# Fitting a minibinder to a thioesterase-like domain

How can a small protein grip a surface that mixes greasy side chains, charged groups and exposed backbone? Nonpolar patches favor close packing, while polar groups need partners to replace the water they lose. That is the problem posed by the fluoroacetyl-CoA-specific thioesterase-like domain-containing protein of Eremococcus coleocola.

Target sequence: MKEIEKEFQVTPELSAAKMGSGQLEVLATPALIAMMENTAQDLLNGVLEAGQSSVGTQIQCNHLIASAIGSSIIVKARLIKEDQRFYSFELEAFDGENMIAKGSHQRAIINVEKFMAHL

Starting 68-residue minibinder: GKSAEELIEEFLRRLKALKERAERENWDEEEAMIHYQVLGVQYQYPLANHGNATVEVTKDEVIITISN

The predicted pose of the binder on its target:
């Protein structure tokens, strides 16, 4: 529960060219951020009660190294702080042995029905 | 796509509307802050196309950073 790893494939739809973040056929930064957020969310899924989910309230990501289409990305999320309904994470991403990104993330546990009523 | 300036303007407009709604409907302050912060994270995604971007919303301020 304190940490999790997930593997993601860099598909063509996740390229900078397709997502509009650049012209290159490399993993787009917003796509990598989504992989990292998804990984932290999965770590929290094990502690959610019926009717609950979590939402990201903060994220920071330094995308350090480009990855080619077809690469496998390993994302690691580690829970570093719990403060009532707020959970803080350290995030890392790897392409092979290379760390390609590092960041921090905070999520809040919410009641789904109540949260959606305020949209 | 939208420019960083256009995204920031859109974010600030939606945040203002959300705060006005929260006041009008008497939302709990903690719940409202969560919604403001979620909106900020939603805008970090398209802003990430323009550099390293963060959007921070606290009770006192909104800080938007884009760096190369």
């Amino acid at each position: 529960m304190k940490e999790i790893e997930k593997e993601f494939q860099v598909t063509p739809e996740l390229s900078a060219a397709k997502m509009g973040s650049g012209q290159l056929e490399v993993l787009a930064t917003p796509a990598l951020i989504a992989m990292m957020e998804n990984t932290a969310q999965d770590l929290l899924n094990g502690v959610l009660e019926a009717g609950q989910s979590s939402v990201g309230t903060q994220i920071q990501c330094n995308h350090l190294i480009a990855s080619a289409i077809g690469s496998s990305i390993i994302v690691k999320a580690r829970l570093i702080k719990e403060d009532q309904r707020f959970y803080s994470f350290e995030l890392e991403a790897f392409d092979g042995e290379n760390m390609i990104a590092k960041g921090s993330h905070q999520r809040a546990i919410i009641n789904v029905e109540k949260f959606m009523a305020h949209l | 796509g939208k420019s960083a300036e256009e995204l920031i303007e859109e974010f600030l407009r939606r945040l203002k509307a959300l705060k006005e709604r929260a006041e009008r409907e008497n939302w709990d302050e903690e719940e409202a802050m969560i919604h403001y912060q979620v909106l900020g994270v939603q805008y970090q995604y398209p802003l990430a196309n323009h550099g390293n971007a963060t959007v921070e919303v606290t009770k006192d301020e909104v800080i938007i950073t884009i760096s190369n």

All structures and outcomes here are computed predictions, plausible but untested by experiment. Each trial alters the best design so far, called the reference.

## Along the binder's second helix

Trial 1 makes I34Q+H35Y. In helix 2, binder I34 rests on target F86 and A108, and binder H35 on target F115 and H118. Would this variant hurt the binder's grip?

Result: Yes, predicted binding weakens greatly. No reliable bound arrangement emerges. A polar amide may suit the greasy patch poorly, or tyrosine may be too large for its site.

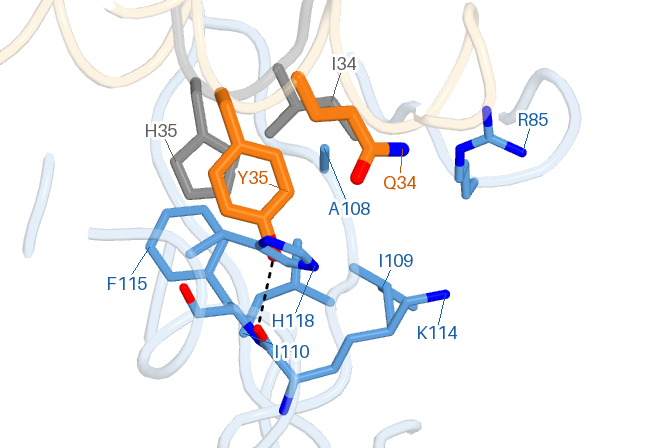
I34Q+H35Y near target F86's neighbor R85, A108, F115 and H118, with old side chains gray, new ones orange and target residues blue. Dashes in these pictures mark polar contacts in a single prediction; a bond that most other predictions lack is treated as absent in the text.

Trial 2 makes Y45K+A48S, farther along the helix. Binder Y45 lies against target P30, I33 and A34 and hydrogen-bonds to target E37, while binder A48 touches target T29 and P30. Is this an upgrade or a downgrade?

Result: A predicted upgrade, and both changes enter the reference. K45 leans on target I33 and forms a salt bridge with target E37, while S48 touches target T29. Lysine offers a greasy stem and a charged tip, which plausibly suits this mixed patch, though serine may share the credit.

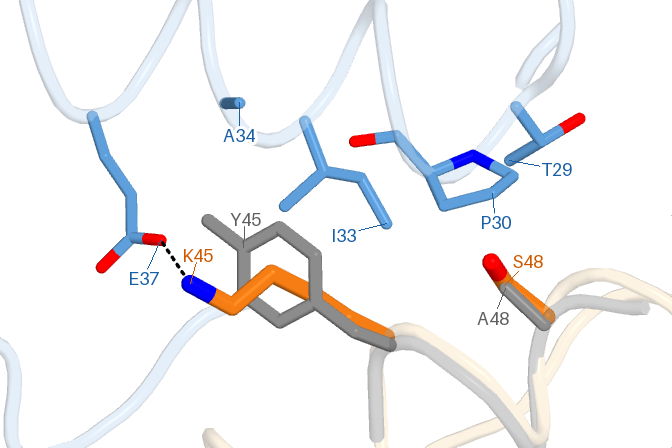
Y45K+A48S with target T29, P30, I33 and E37.

Trial 3 makes K45Y+N49Q. Binder K45 holds that salt bridge, and binder N49 hydrogen-bonds to target S21 and touches target P30. Could these changes boost affinity?

Result: No, they likely reduce it sharply. Y45 again touches target P30 and I33, with a hydrogen bond to target E37 in place of the salt bridge. Q49 bonds to the backbone of target G20 and leaves target P30. Either loss could matter, and a new hydrogen bond evidently need not compensate.

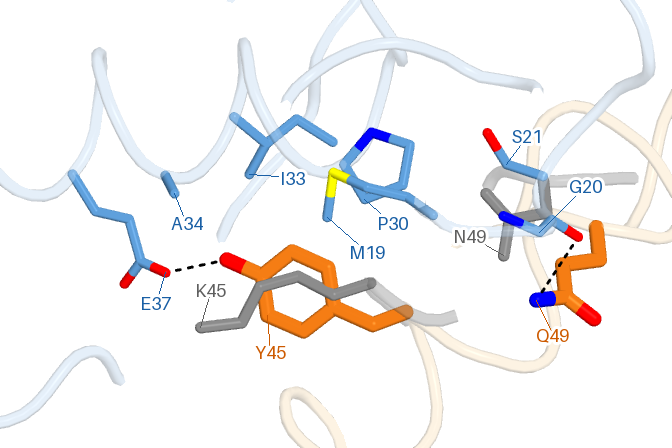
K45Y+N49Q with target G20, S21, P30, I33 and E37.

## The target's terminal residues and other contact points

Trial 4 makes R21K+Q37D. Binder R21, in helix 1, hydrogen-bonds to the backbone of target A117, H118 and L119. Binder Q37, in helix 2, lies against target T57. Does the pair leave affinity intact?

Result: No, predicted affinity drops steeply, and the binder has no dependable placement. Lysine cannot reproduce arginine's spread of hydrogen bonds, and aspartate brings a short, charged side chain near the target's strand. This trial cannot separate the two.

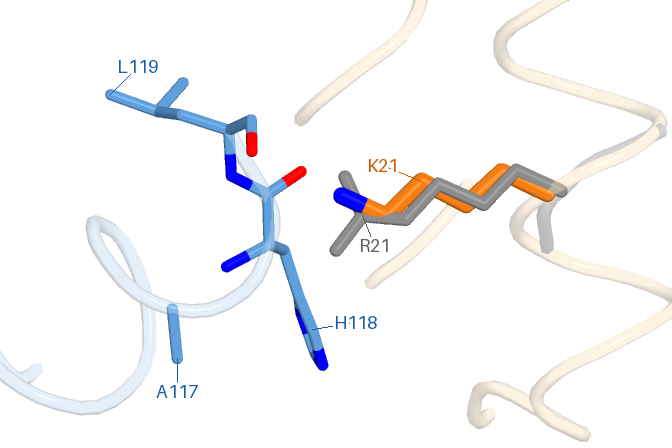
R21K, overlaid on the reference pose, with target A117, H118 and L119.

Trial 5 makes L18I+R21Y, both in helix 1. Binder L18 only grazes target H118, while binder R21 makes the backbone bonds just described. Would this variant loosen the grip?

Result: No, binding should hold about steady, and the reference stays. Neither new residue keeps a lasting target contact, but binder W27 gains a hydrogen bond to target H118. The arginine's bonds thus seem dispensable here, which shifts suspicion in trial 4 toward Q37D.

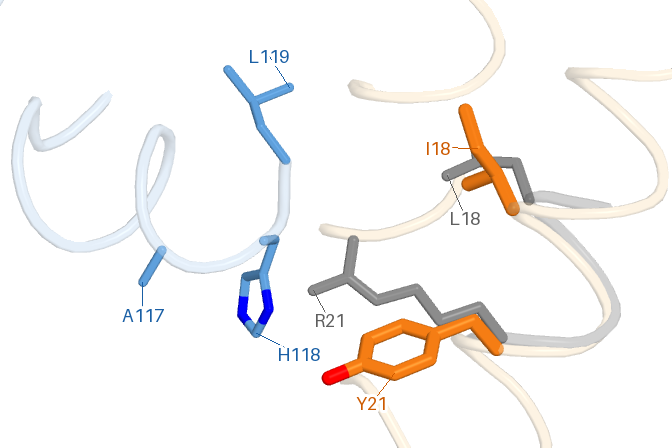
L18I+R21Y with target A117, H118 and L119.

Trial 6 makes R21Y+Q37K, again replacing the binder's backbone-bonding arginine and its glutamine against target T57. For binding, is this a step up or down?

Result: A large predicted step down, with no trustworthy complex. Since R21Y was tolerated alongside L18I, Q37K is the likelier cause. A charge of either sign may be unwelcome there.

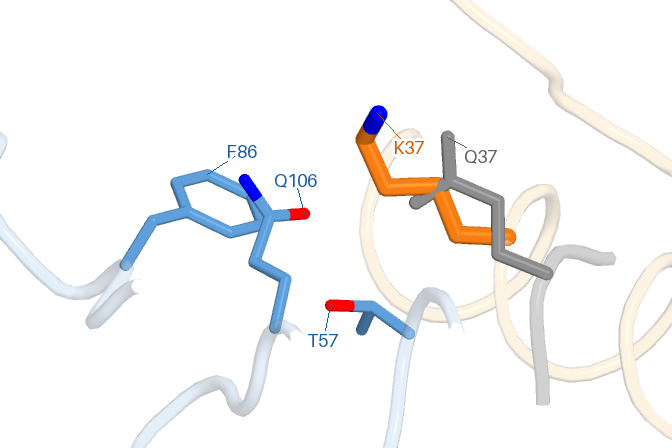
Q37K with target T57, F86 and Q106.

Trial 7 makes W27S+N49H. Binder W27, in a loop, rests on target H118, and binder N49 meets target S21 and P30. Could this pair strengthen binding?

Result: No, it likely weakens it severely, and the bound position becomes uncertain. Serine gives up tryptophan's broad ring surface, while histidine's rigid ring may fit poorly beside the target's loop. Either could be responsible.

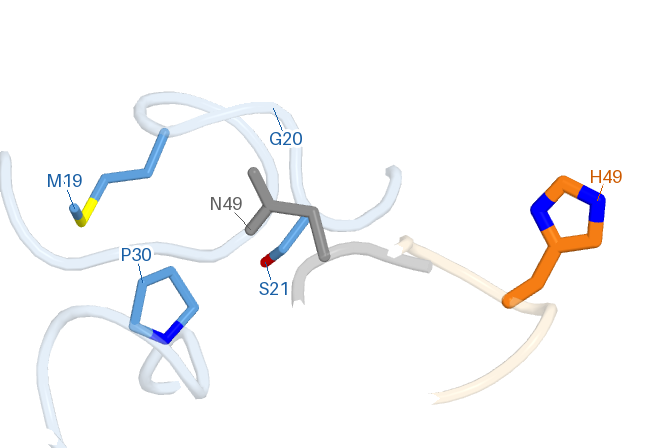
N49H, overlaid on the reference pose, with target G20, S21 and P30.

## The binding face of helix 2

Trial 8 makes V41A+K45R. Binder V41 sits on the target strand at T57, Q58 and I59, and binder K45 meets target I33 and E37. Is affinity preserved?

Result: No, modelled affinity drops. A41 reaches only target T57. R45 keeps the salt bridge but lies against target P30 and A34 instead of I33. Elsewhere, binder Q44 and R21 lose their backbone bonds to target I59 and A117, respectively, and binder E30 leaves target F86. Thinner packing may let the helix shift, though arginine could also move it.

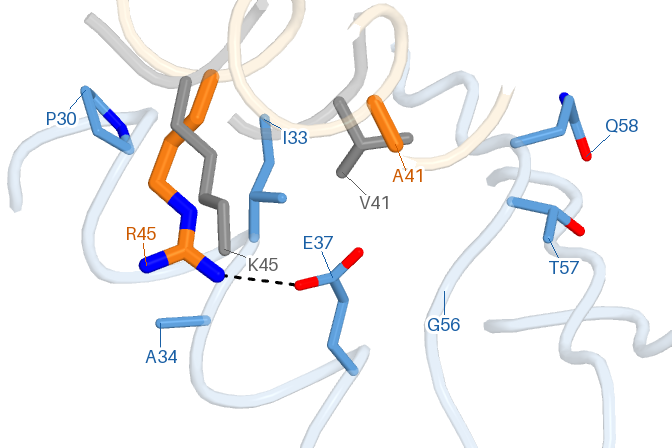
V41A+K45R with target P30, A34, E37, T57 and Q58.

Trial 9 makes I34T+Q37Y. Binder I34 covers target F86 and A108, and binder Q37 touches target T57. Would these changes harm binding?

Result: Yes, the predicted harm is large. Y37 still touches target T57, but T34 trades nonpolar packing for a hydrogen bond to target R85. Binder E31 gives up its salt bridge with that arginine and bonds to target H118, while binder E30 leaves target F86. Uncovering the greasy patch is a plausible cost, and tyrosine's bulk may add to it.

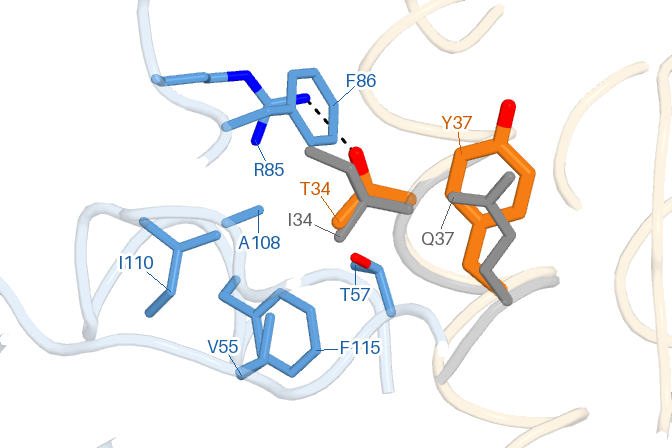
I34T+Q37Y with target T57, R85, F86 and A108.

Trial 10 makes H35W+Q37L. Binder H35 nestles against target F115 and H118, and binder Q37 against target T57. Is the variant an upgrade or a downgrade?

Result: A major predicted downgrade, without a credible bound pose. Tryptophan may overfill the histidine's site, and leucine lacks glutamine's polar end. Extra greasy surface is no guarantee of a better fit.

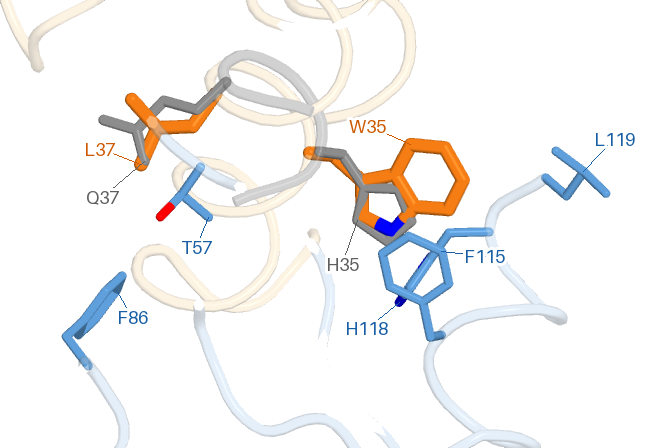
H35W+Q37L with target T57, F115 and H118.

Trial 11 makes I34S+K45L. Binder I34 contacts target F86 and A108, while binder K45 pairs with target E37 and touches target I33. Might affinity rise?

Result: No, it is expected to fall sharply, and no convincing complex forms. Serine is small and polar for the nonpolar patch, and leucine cannot pair with glutamate, so both ends of the helix may lose their hold.

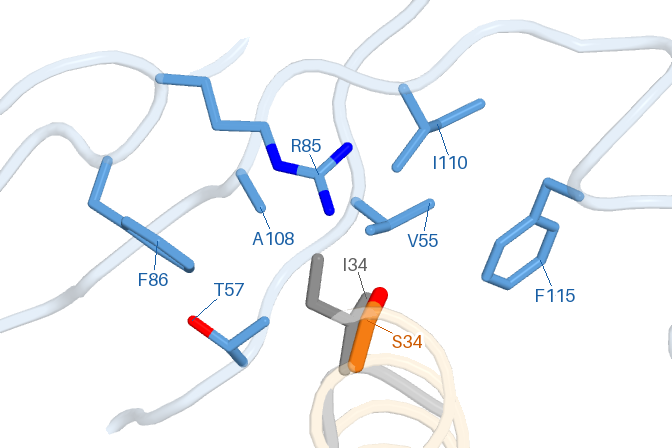
I34S, overlaid on the reference pose, with target R85, F86, A108 and I110.

## The two ends of helix 2

Trial 12 makes N49L+E56K. Binder N49 hydrogen-bonds to target S21 and touches target P30. Binder E56, in strand 1, has no lasting target contact. Does the pair leave affinity unchanged?

Result: No, predicted affinity actually increases, and both changes join the reference. L49 rests on target S21 and P30 without the hydrogen bond, while K56 still makes no steady contact. Leucine may suit the proline's nonpolar ring better than the polar side chains tried here, although an indirect effect of the charge reversal remains possible.

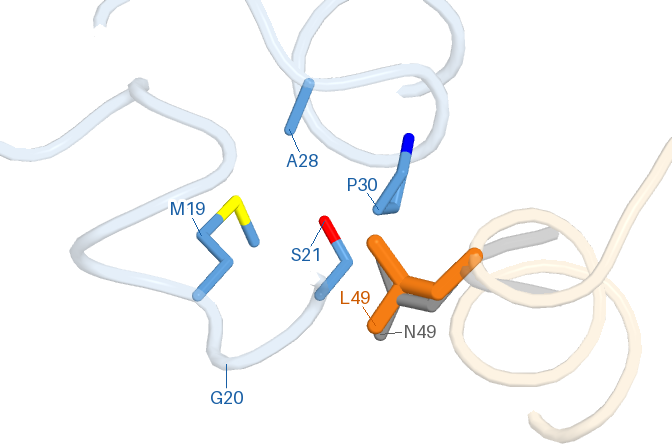
N49L with target M19, S21, A28 and P30.

Trial 13 makes E31D+H35V. Binder E31 forms a salt bridge with target R85 and touches target K114, and binder H35 lies on target F115 and H118. Would this variant weaken the grip?

Result: Yes, predicted binding weakens. Yet D31 bridges to both target R85 and K114, V35 keeps histidine's partners, and binder I34 gains contact with target I110. These contacts do not explain the decline. One possibility is that aspartate and valine support a helix less well.

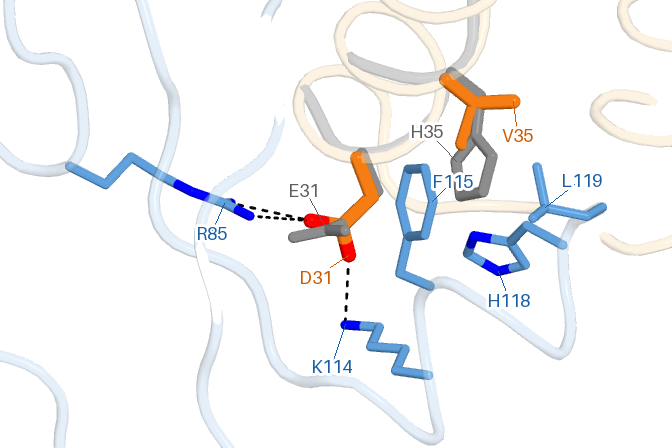
E31D+H35V with target R85, K114, F115 and H118.

## Against the target's strand

Trial 14 makes V38A+V41R. Binder V38 fits against target V55 and F115, and binder V41 against target T57, Q58 and I59. Is this better or worse for binding?

Result: Far worse in the prediction, with no settled binding position. Alanine may leave a gap, while arginine puts a long, charged side chain where a compact one sat.

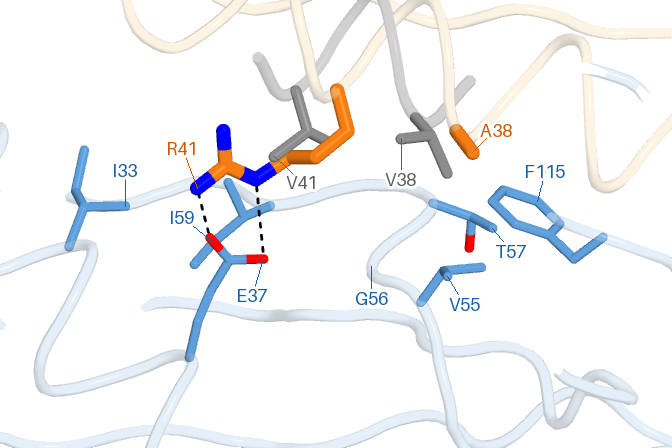
V38A+V41R with target V55, T57, I59 and F115.

Trial 15 makes Q37M+Q44K. Binder Q37 touches target T57, and binder Q44 lies on target I59 and hydrogen-bonds to its backbone. Could these changes tighten binding?

Result: No, they likely weaken it greatly, leaving the complex poorly defined. Glutamine's amide can both donate and accept hydrogen bonds, which suits an exposed strand edge. Lysine only donates, and methionine is largely nonpolar, so either swap may be costly.

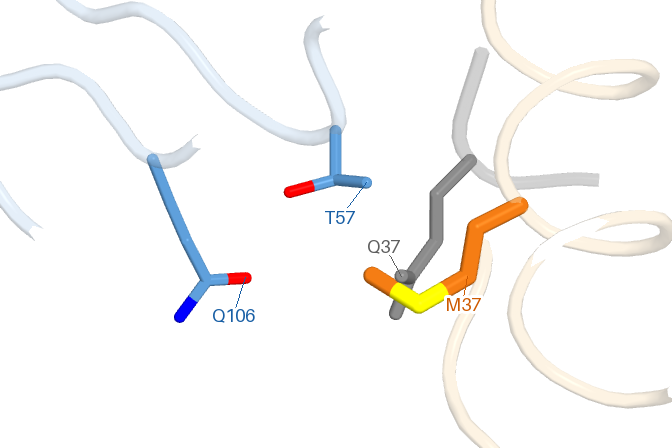
Q37M with target T57 and Q106.

Trial 16 makes Q37H+V38I. Binder Q37 meets target T57, and binder V38 meets target V55 and F115. Does affinity survive intact?

Result: No, computed affinity falls a long way, and the pose is unreliable. Isoleucine adds just one carbon, but a snug site may lack room for it. Histidine is also suspect, since every variant replacing binder Q37 fares badly, though always with a second change.

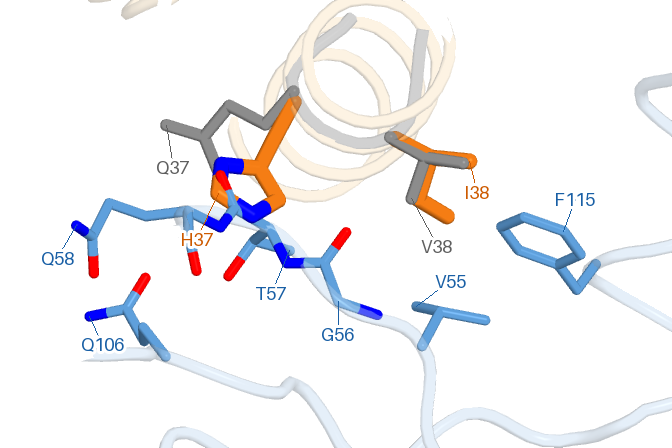
Q37H+V38I, overlaid on the reference pose, with target V55, T57 and F115.

## What the target wants from a binder

The best design comes from trial 12 and carries Y45K+A48S+N49L+E56K. It is predicted to bind far better than the starting design, with a confidently modelled interface.

Final sequence: GKSAEELIEEFLRRLKALKERAERENWDEEEAMIHYQVLGVQYQKPLSLHGNATVKVTKDEVIITISN

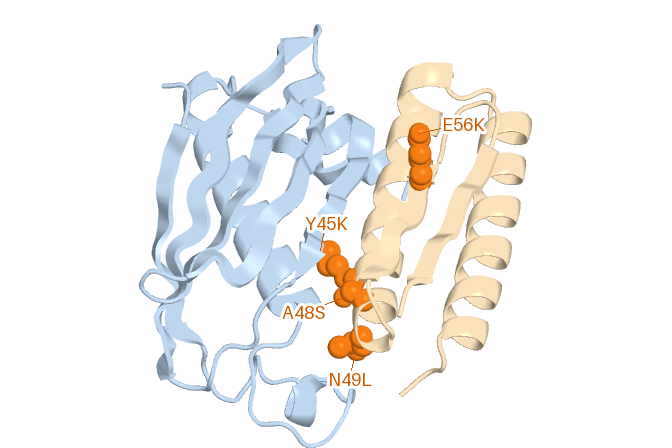
The final complex, with the target pale blue, the binder pale orange and side chains that differ from the start shown as orange spheres.

Because the changes come in pairs, preferences at single positions remain inferences. The predictions favor a closely fitted helix 2, with nonpolar binder I34 on target F86 and A108, and compact binder V38 and V41 along the target's strand. They also favor keeping binder H35 against target F115 and H118, and the neutral amides of binder Q37 and Q44 beside target T57 and I59.

At the helix's far end, the favored combination is lysine at binder position 45 for target E37, serine at 48 beside target T29, and leucine at 49 against target S21 and P30. At the near end, binder E30 and E31 complement target R85, and binder W27 covers target H118. Binder R21 appears more negotiable.

The predictions discourage polar side chains at binder position 34, larger rings at 35, replacing Q37, and resizing the valines at 38 and 41. Above all, they argue against giving up snug packing merely to add a hydrogen bond or salt bridge.